A phenylalanine on one of the target's helices stands at one end of the binding site, where the binder's loops and a strand gather around it. The target is a methyltransferase small N-terminal domain-containing protein from Halomonas, possibly just one domain of it, and the binder is an 85-residue minibinder.

Target sequence: MSAQDPACQLLARQRDDYTALWVVGPPLDSWLVDQSAGVVSGDFEALNEWSAKNKQARTPFDLAEGELMGKEIVLFWPKAHQLGIWWLKWLCEQLPSGTPFEVVGEHQGGIKRVPKMLEELGMPCDKRDNARRCSLFATHTIAPESASESAWQNFEALGLTLVSHPGVFGHGKVDEGTLLMLESIESSLPKKAA

Starting binder: GRVTIPILLGVDLKKSLEEILEDARKEVEKRFDKEISKLESEEQKEVLEDAKKRAILVARALNLQRKLNGYNSFNPIKVIVDLPN

Co-folded model of the target and the binder:
């Protein structure tokens, strides 16, 4: 079985042994699922695919404390740039300062911005490979200067103050038509007994 | 004081409408009940209980919107609540 995604093909060139690999925000690639021990993702299709192969699958909010310790960590850079910044800050929050990890992605997906982003965060950047119109960078976590929360976007709904996660399509608004539809659905449901 | 409550929303498109609405309610209840259990003040608990009811409606609306638009990914939000001292 061979890697099909270009960023996964770049990873396949790097190492013979991935017995402790956890991937963050990866594409769907059968080779990657096979080679990794776990995934952190917001994509339910990815979470389902890793789970179906008896691999560990987590959202960034249901990760157990210390679960990433001792793992080989690769972040796949997302097209939504603010989501990428959030992942970098989030990794710094999840891991002790100085924990190594790598960032991989396609040039078309914005990976070329990663060296500047790391520099702005005060994180080192070492280019490990550049091929197949992809780049692979190595870095390490630091003590975060600002929380990953700073990348969230404000909105209001039903008198609540809320923030939504960066890179979420259609976020930050509750449509009035949807609220009317819910009122109809709820009025037709039997009440739960106390 | 200020409490920030993360709500891990999202829609697995394989689930039915009823399931995604129930998932939204359960997630909000889990997250709010955890924070409410930390409080000693009955006034503060009442503020969070009221916010919880409204957050359930928001979360169900957001999940419904994602189902209708065909988005197969998580949609995390946080609710920010100012508690009386």
């Amino acid at each position: 079985m061979s890697a099909q995604d270009p960023a996964c093909q770049l990873l396949a060139r790097q190492r013979d042994d991935y017995t402790a690999l956890w991937v963050v925000g990866p594409p769907l690639d059968s080779w990657l699922v096979d080679q990794s021990a776990g995934v952190v993702s917001g994509d339910f299709e990815a979470l389902n695919e890793w789970s179906a192969k008896n691999k560990q699958a987590r959202t960034p909010f249901d990760l157990a404390e210390g679960e990433l310790m001792g793992k080989e960590i690769v972040l796949f850079w997302p097209k939504a740039h603010q989501l990428g910044i959030w992942w970098l800050k989030w990794l710094c929050e999840q891991l002790p300062s100085g924990t190594p990890f790598e960032v991989v992605g396609e040039h078309q997906g914005g990976i070329k911005r990663v060296p500047k982003m790391l520099e702005e965060l005060g994180m080192p950047c070492d280019k490990r490979d550049n091929a197949r119109r992809c780049s692979l960078f190595a870095t390490h976590t630091i003590a975060p200067e600002s929380a990953s929360e700073s990348a969230w976007q404000n909105f209001e709904a039903l008198g609540l103050t809320l923030v939504s996660h960066p890179g979420v399509f259609g976020h930050g608004k509750v449509d009035e038509g949807t609220l009317l539809m819910l009122e109809s659905i709820e009025s037709s449901l039997p009440k739960k007994a106390a | 004081g200020r409490v920030t409550i993360p709500i891990l929303l999202g829609v697995d498109l394989k689930k039915s409408l009823e399931e995604i609405l129930e998932d939204a309610r359960k997630e909000v209840e889990k997250r709010f009940d955890k924070e409410i259990s930390k409080l000693e003040s009955e006034e503060q608990k009442e503020v969070l209980e009221d916010a919880k009811k409204r957050a359930i409606l928001v979360a169900r609306a957001l999940n419904l919107q994602r189902k209708l638009n065909g988005y197969n990914s998580f949609n995390p939000i946080k609710v920010i609540v100012d508690l009386p001292n």

That phenylalanine is target Phe44. The binder's second strand runs from beside it to pair with the target strand around Val163, while its second helix lies across target Leu158, Val174 and Leu182. Residues numbered above 85 always belong to the target, and substitutions are always in the binder.

All structures and outcomes here come from computation, and no affinity has been measured. Each mutant is built on and compared with the reference, the best design so far.

## Mutant 1: Leu62Phe

Leu62, in the binder's second helix, rests against target Val174. With phenylalanine there, the design ranks worse. The ring keeps Val174 and reaches Phe155, but binder Gln65 loses its hydrogen bond to the Lys173 backbone, and binder Val58 leaves Ala157. The extra bulk may nudge the helix out of position.

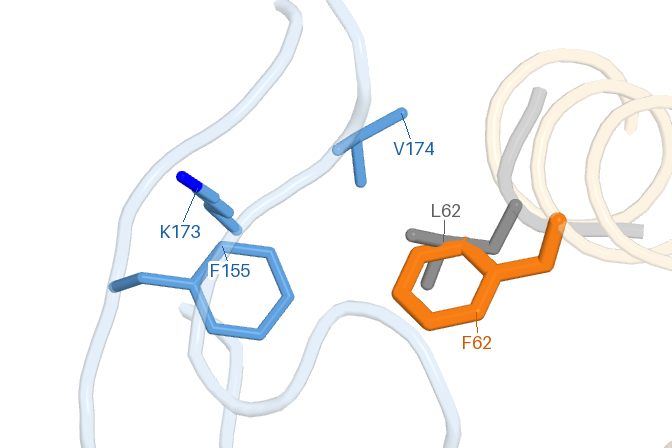
Leu62Phe beside target Phe155, Lys173 and Val174, with the old side chain gray, the new one orange and target residues blue. The close-ups each come from a single predicted structure, whose polar contacts are dashed; the discussion ignores those that don't recur across predictions.

## Mutant 2: Ser73Gly

Ser73, in the binder's second strand, only grazes target Gly42, Asp43 and Phe44. The predicted effect of glycine is large and positive, and this mutant becomes the reference. Gly73 makes equally little contact, though binder Phe74 now reaches target Phe61 and binder Tyr71 leaves Phe169. Contacts alone hardly explain such a gain. Glycine may allow a backbone shape, or a close approach, that a side chain hinders.

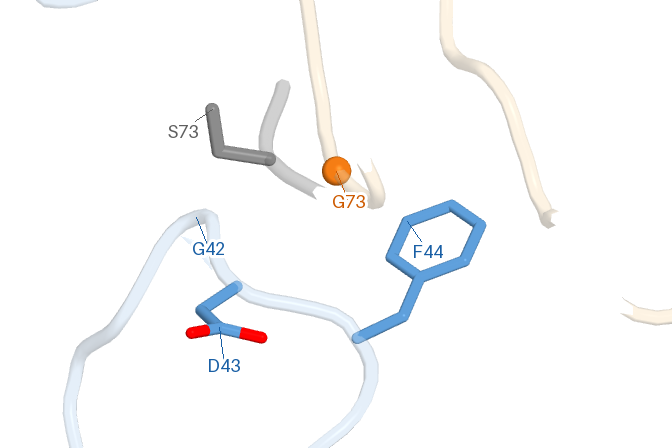
Ser73Gly next to target Gly42, Asp43 and Phe44.

## Mutant 3: Leu21Val/Leu64Tyr/Pro76Gln

Binder Leu21 touches Leu182 from the first helix, and Leu64 covers Thr178, Met181 and Leu182 from the second. In the strand, Pro76 sits against target Phe61, Trp152 and His165. This mutant is far less likely to bind, by the model.

Val21 has no lasting target contact, Tyr64 keeps only Met181, and Gln76 retains the backbone bond to His165 but no longer packs against it. Binder Gln65 also loses its bonds to Lys173 and Thr178. Poorer hydrophobic packing is a plausible cause, though no single substitution can be blamed.

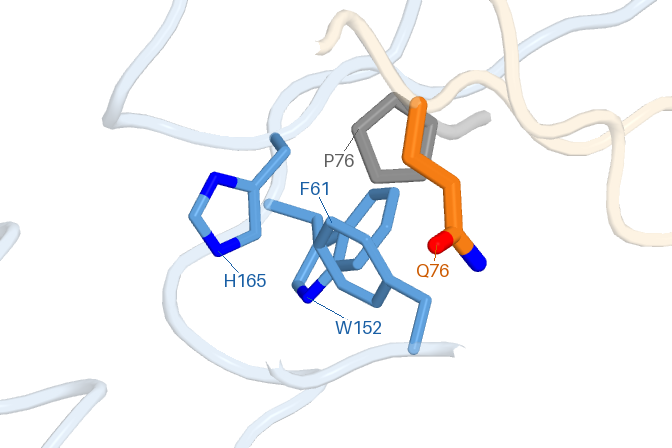
Pro76Gln among target Phe61, Trp152 and His165.

## Mutant 4: Ala55Val/Leu57Val/Gly73Ala

In the second helix, Ala55 brushes Leu160 and Leu57 leans on Leu158, while Gly73 lies lightly beside target Gly42 to Phe44. The combination ranks far worse. Val55 now packs against Leu160 and Val57 adds Leu182 and Glu186, but binder Phe74 loses target Phe61 and binder Gln65 its bond to Lys173. Valine's branched side chain is a poor helix former, and Ala73 may undo the benefit of glycine. Either could contribute.

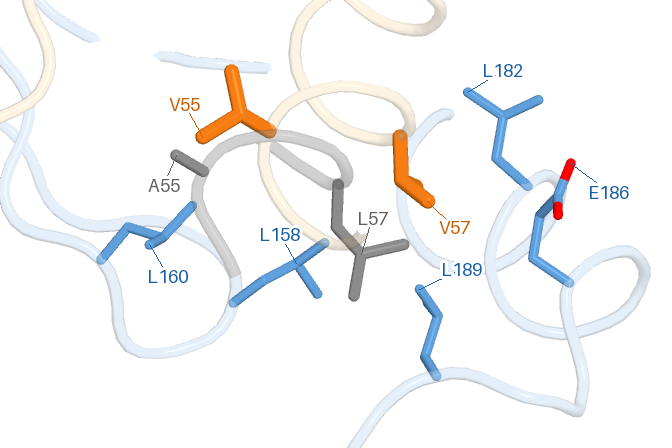
Leu57Val and Ala55Val near target Leu158, Leu160, Leu182 and Glu186.

## Mutant 5: Asn72Asp

Asn72, in the loop before the second strand, touches target Phe44 and shares a backbone-to-backbone hydrogen bond with it. Aspartate has a strongly negative predicted effect. It still touches Phe44, but the original bond gives way to side-chain bonds with the backbone of target Phe44 and Glu45. Placing a negative charge near target Asp43 and Glu45 probably adds to the cost.

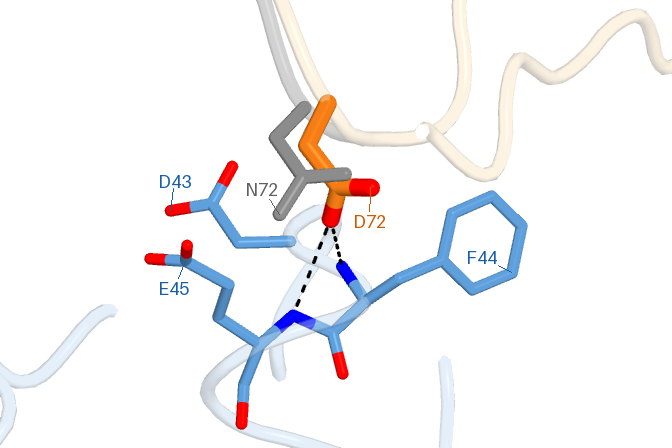
Asn72Asp by target Asp43, Phe44 and Glu45.

## Mutant 6: Asp12Ser

Asp12 meets target Phe44 from another binder loop. By the model, the serine version is less likely to bind. Ser12 keeps that contact and no others are lost, so the contacts offer no explanation. Aspartate may help hold the loop's shape.

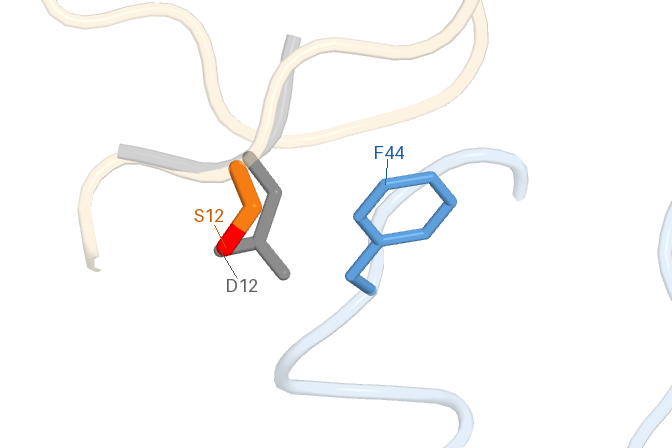
Asp12Ser against target Phe44.

## Mutant 7: Phe74Leu

Binder Phe74 lies among target Gly42, Phe44, Leu47, Thr59 and Phe61, with its backbone bonded to Gly42. Leucine ranks better and is carried forward. It preserves that bond and the packing on target Phe44, Thr59 and Phe61, although it falls short of Leu47 and binder Leu8 slips off Phe61. A smaller, more flexible hydrophobic side chain may fit this pocket with less strain.

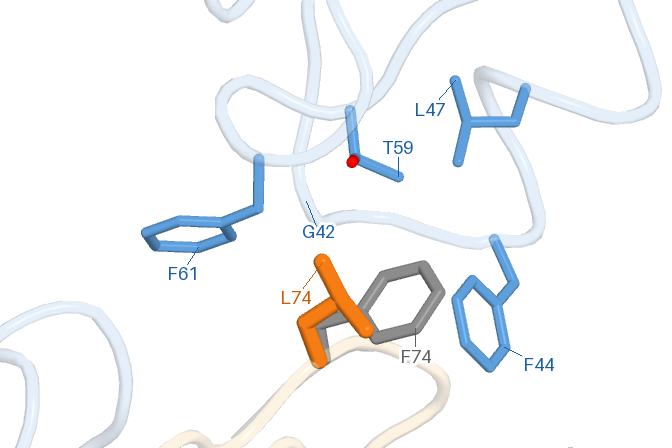
Phe74Leu amid target Gly42, Phe44, Leu47, Thr59 and Phe61.

## Mutant 8: Glu18Gly

Glu18, in the first helix, makes no sustained contact with the target. The predicted effect of glycine is neutral, so the reference stays. Gly18 is also clear of the target, and binder Arg60 loses its packing on Leu182 at no evident cost. This position seems peripheral to the interface.

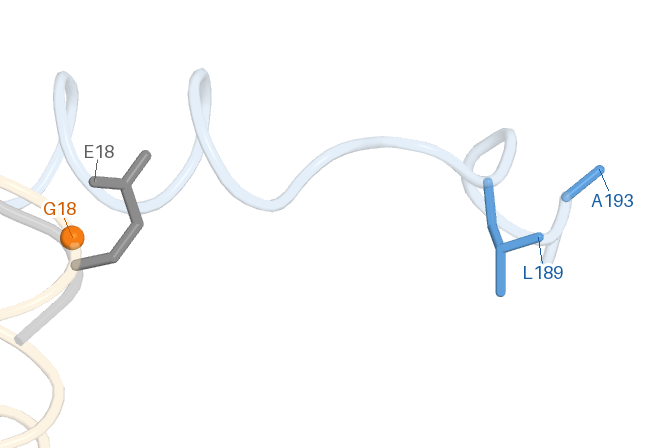
Glu18Gly, with target Leu189 and Ala193.

## Mutant 9: Leu74Pro

Binder Leu74 packs against target Phe44, Thr59 and Phe61 while bonding to the Gly42 backbone. Proline makes the design much less likely to bind, by the model. Its ring still touches these residues, but proline has no amide hydrogen to donate, and the Gly42 bond disappears. Further along, binder Pro76 loses its backbone bond to His165 and Ile77 leaves Phe155, suggesting that the disturbance spreads down the strand.

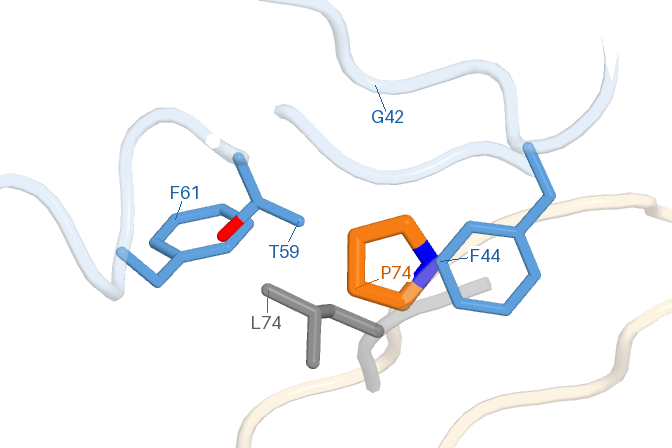
Leu74Pro with target Gly42, Phe44, Thr59 and Phe61.

## Mutant 10: Ile77Thr

From the second strand, Ile77 contacts target Phe155 and Ser164. The threonine mutant ranks far worse. Thr77 gives up both and touches Leu162 instead, while binder Lys78 stops packing on Val163. Threonine shares isoleucine's strand-friendly branching, so the likely problem is a shorter, more polar side chain facing a hydrophobic surface.

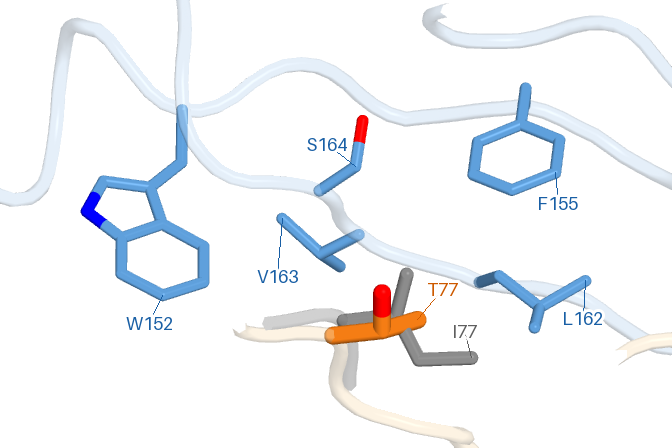
Ile77Thr near target Trp152, Phe155, Leu162, Val163 and Ser164.

## Mutant 11: Glu18Tyr/Val58Trp/Ile80His

Binder Glu18 is away from the target, Val58 sits on Ala157 and Leu158, and Ile80 touches Thr161 and pairs with its backbone. Together, the substitutions have a large negative predicted effect.

Tyr18 just brushes Leu189, and His80 keeps Thr161 while adding Val163. Trp58 trades the valine's partners for Phe155, Leu162 and a bond to the Gly172 backbone, and binder Arg54 loses its packing on Leu158. The indole may be too large here, but its effect cannot be separated from the others.

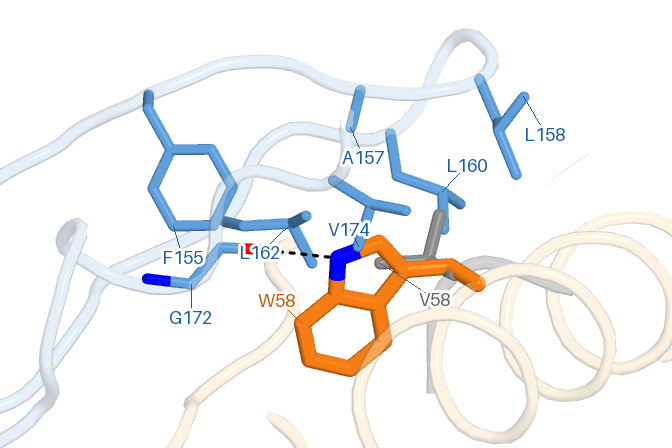
Val58Trp among target Phe155, Ala157, Leu158, Leu162 and Gly172.

## Mutant 12: Asp12Gln/Leu57Phe/Ala61Ser

Asp12 touches target Phe44 and Leu57 touches Leu158, while binder Ala61 is in glancing contact with Val174, Thr178, Leu179 and Leu182. This design ranks worse. Gln12 and Ser61 keep the same neighbors, and Phe57 spreads onto Leu179, Leu182, Glu183 and Glu186. Yet binder Gln65 loses its bonds to Lys173 and Thr178. The ring may displace the helix, although losing Asp12 or adding a hydroxyl at binder position 61 could also matter.

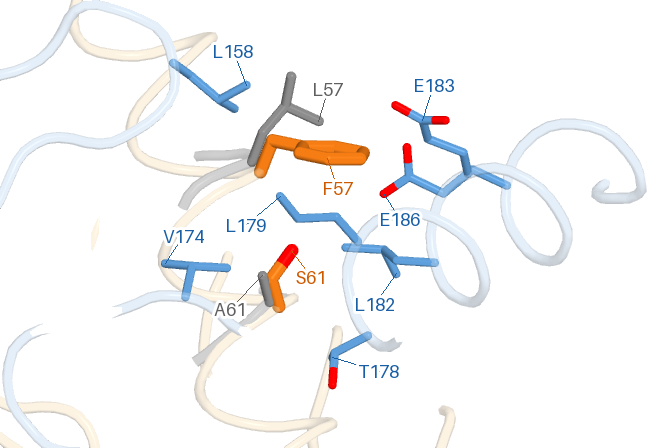
Leu57Phe and Ala61Ser facing target Leu158, Val174, Thr178, Leu179, Leu182, Glu183 and Glu186.

## Mutant 13: Glu22Asp

Glu22, in the first helix, has no regular partner on the target. With aspartate, the design is about as likely to bind, by the model, and the reference is kept. Asp22 finds no partner either, though binder Leu8 regains target Phe61. Shortening an acid outside the interface presumably changes little.

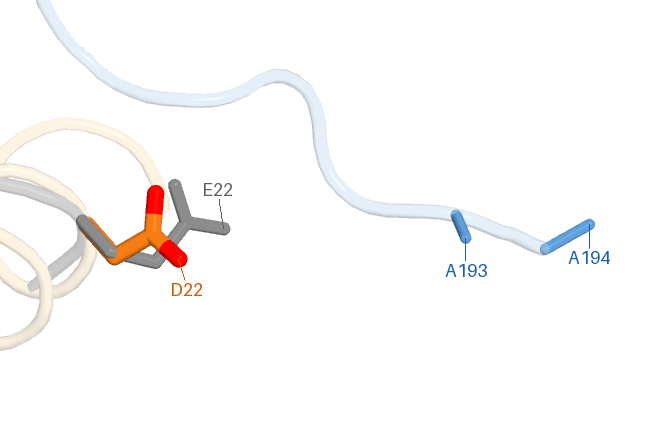
Glu22Asp, with target Ala193 and Ala194.

## Mutant 14: Leu21Met/Leu57Phe/Leu62Met

Binder Leu21, Leu57 and Leu62 rest on Leu182, Leu158 and Val174, respectively. The predicted effect of replacing them is negative. All keep their partners, with Phe57 adding Leu182 and Glu183, and Met62 adding Phe155. However, binder Gln65 again loses its bonds to Lys173 and Thr178, and Arg54 its bond to Gly159. As with earlier substitutions at 57 and 62, wider packing may come at the expense of the helix's hydrogen bonds, though no substitution is isolated here.

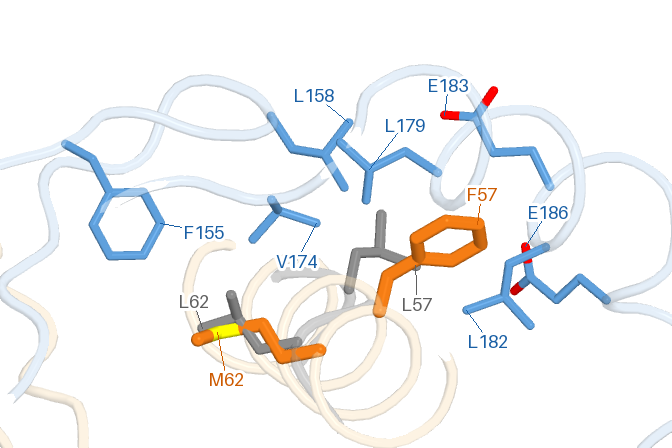
Leu57Phe and Leu62Met along target Phe155, Leu158, Val174, Leu182 and Glu183.

## Mutant 15: Arg60Lys/Arg66Ala/Asn75Gln

In the second helix, Arg60 touches Leu182 and forms a salt bridge with Glu186, while Arg66 touches Val168 and bonds to the His171 backbone. Asn75, in the strand, only skims Val168 and His171. The mutant is more likely to bind, by the model, and becomes the reference.

Lys60 preserves the salt bridge. Ala66 withdraws from the target loop, while Gln75 packs on Val168 and bonds to the Phe169 backbone. Binder Leu17 and Leu64 also gain Ile185. Glutamine may use space vacated by arginine, but the credit belongs to the set.

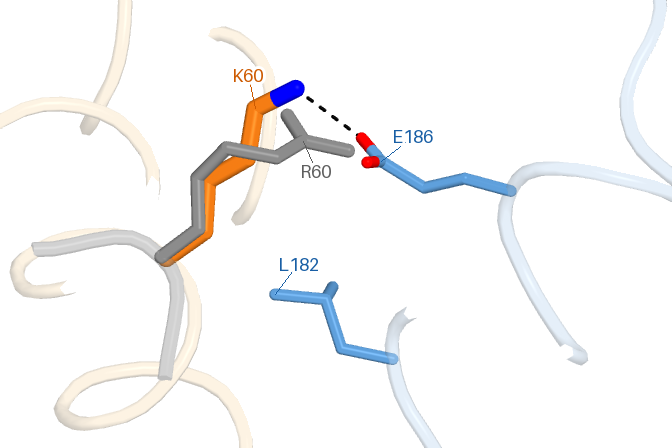
Arg60Lys beside target Leu182 and Glu186.

## Mutant 16: Val58Ile

Binder Val58 contacts Ala157 and Leu158. Isoleucine ranks about the same and is not adopted. It extends to Leu160 and Leu162, but binder Ile77 loses Phe155 and Val79 loses Leu160, so the helix's gain may be offset by the strand's loss.

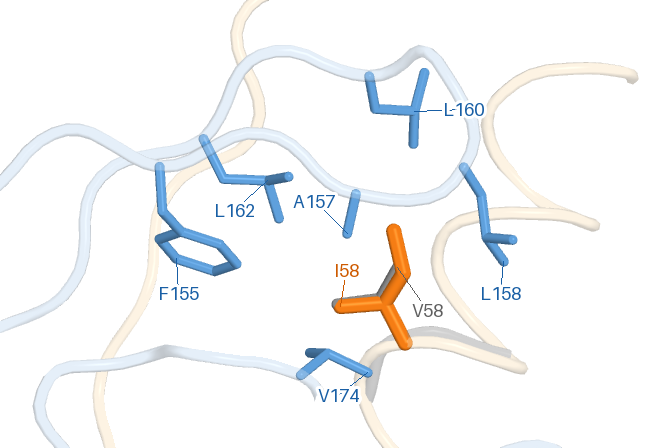
Val58Ile near target Phe155, Ala157, Leu158, Leu160 and Leu162.

## What the predictions favor

The best design is mutant 15, carrying Arg60Lys/Arg66Ala/Ser73Gly/Phe74Leu/Asn75Gln. It ranks far better than the start, and its interface is predicted with confidence.

Final binder: GRVTIPILLGVDLKKSLEEILEDARKEVEKRFDKEISKLESEEQKEVLEDAKKRAILVAKALNLQAKLNGYNGLQPIKVIVDLPN

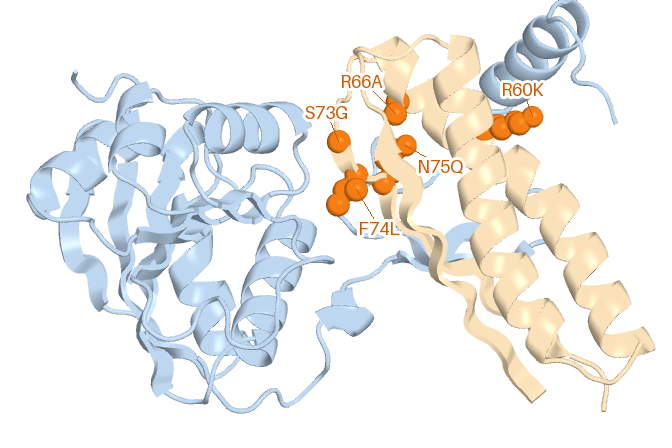
The final complex, with the target pale blue, the binder pale orange and side chains that differ from the start as orange spheres.

The predictions favor a binder strand whose backbone bonds to target Gly42, His165, Val163 and Thr161. Near target Phe44, they prefer aspartate at binder position 12, neutral asparagine at 72, glycine at 73 and leucine at 74. Hydrophobic Ile77 suits Phe155. Pro76 against Trp152 and Gln75 against Val168 also belong to the best design, though neither was tested alone.

On the helical side, the favored design covers the target's hydrophobic surface with medium-sized aliphatic residues at binder positions 21, 57, 58, 62 and 64. It keeps a positive charge at 60 for Glu186, and Gln65 bonded to Lys173 and Thr178. Binder positions 18 and 22 tolerate the single changes tried.

The predictions argue against an acid at 72, a proline at 74, a small polar residue at 77, and bulky helix side chains that gain contacts while Gln65 loses its hydrogen bonds.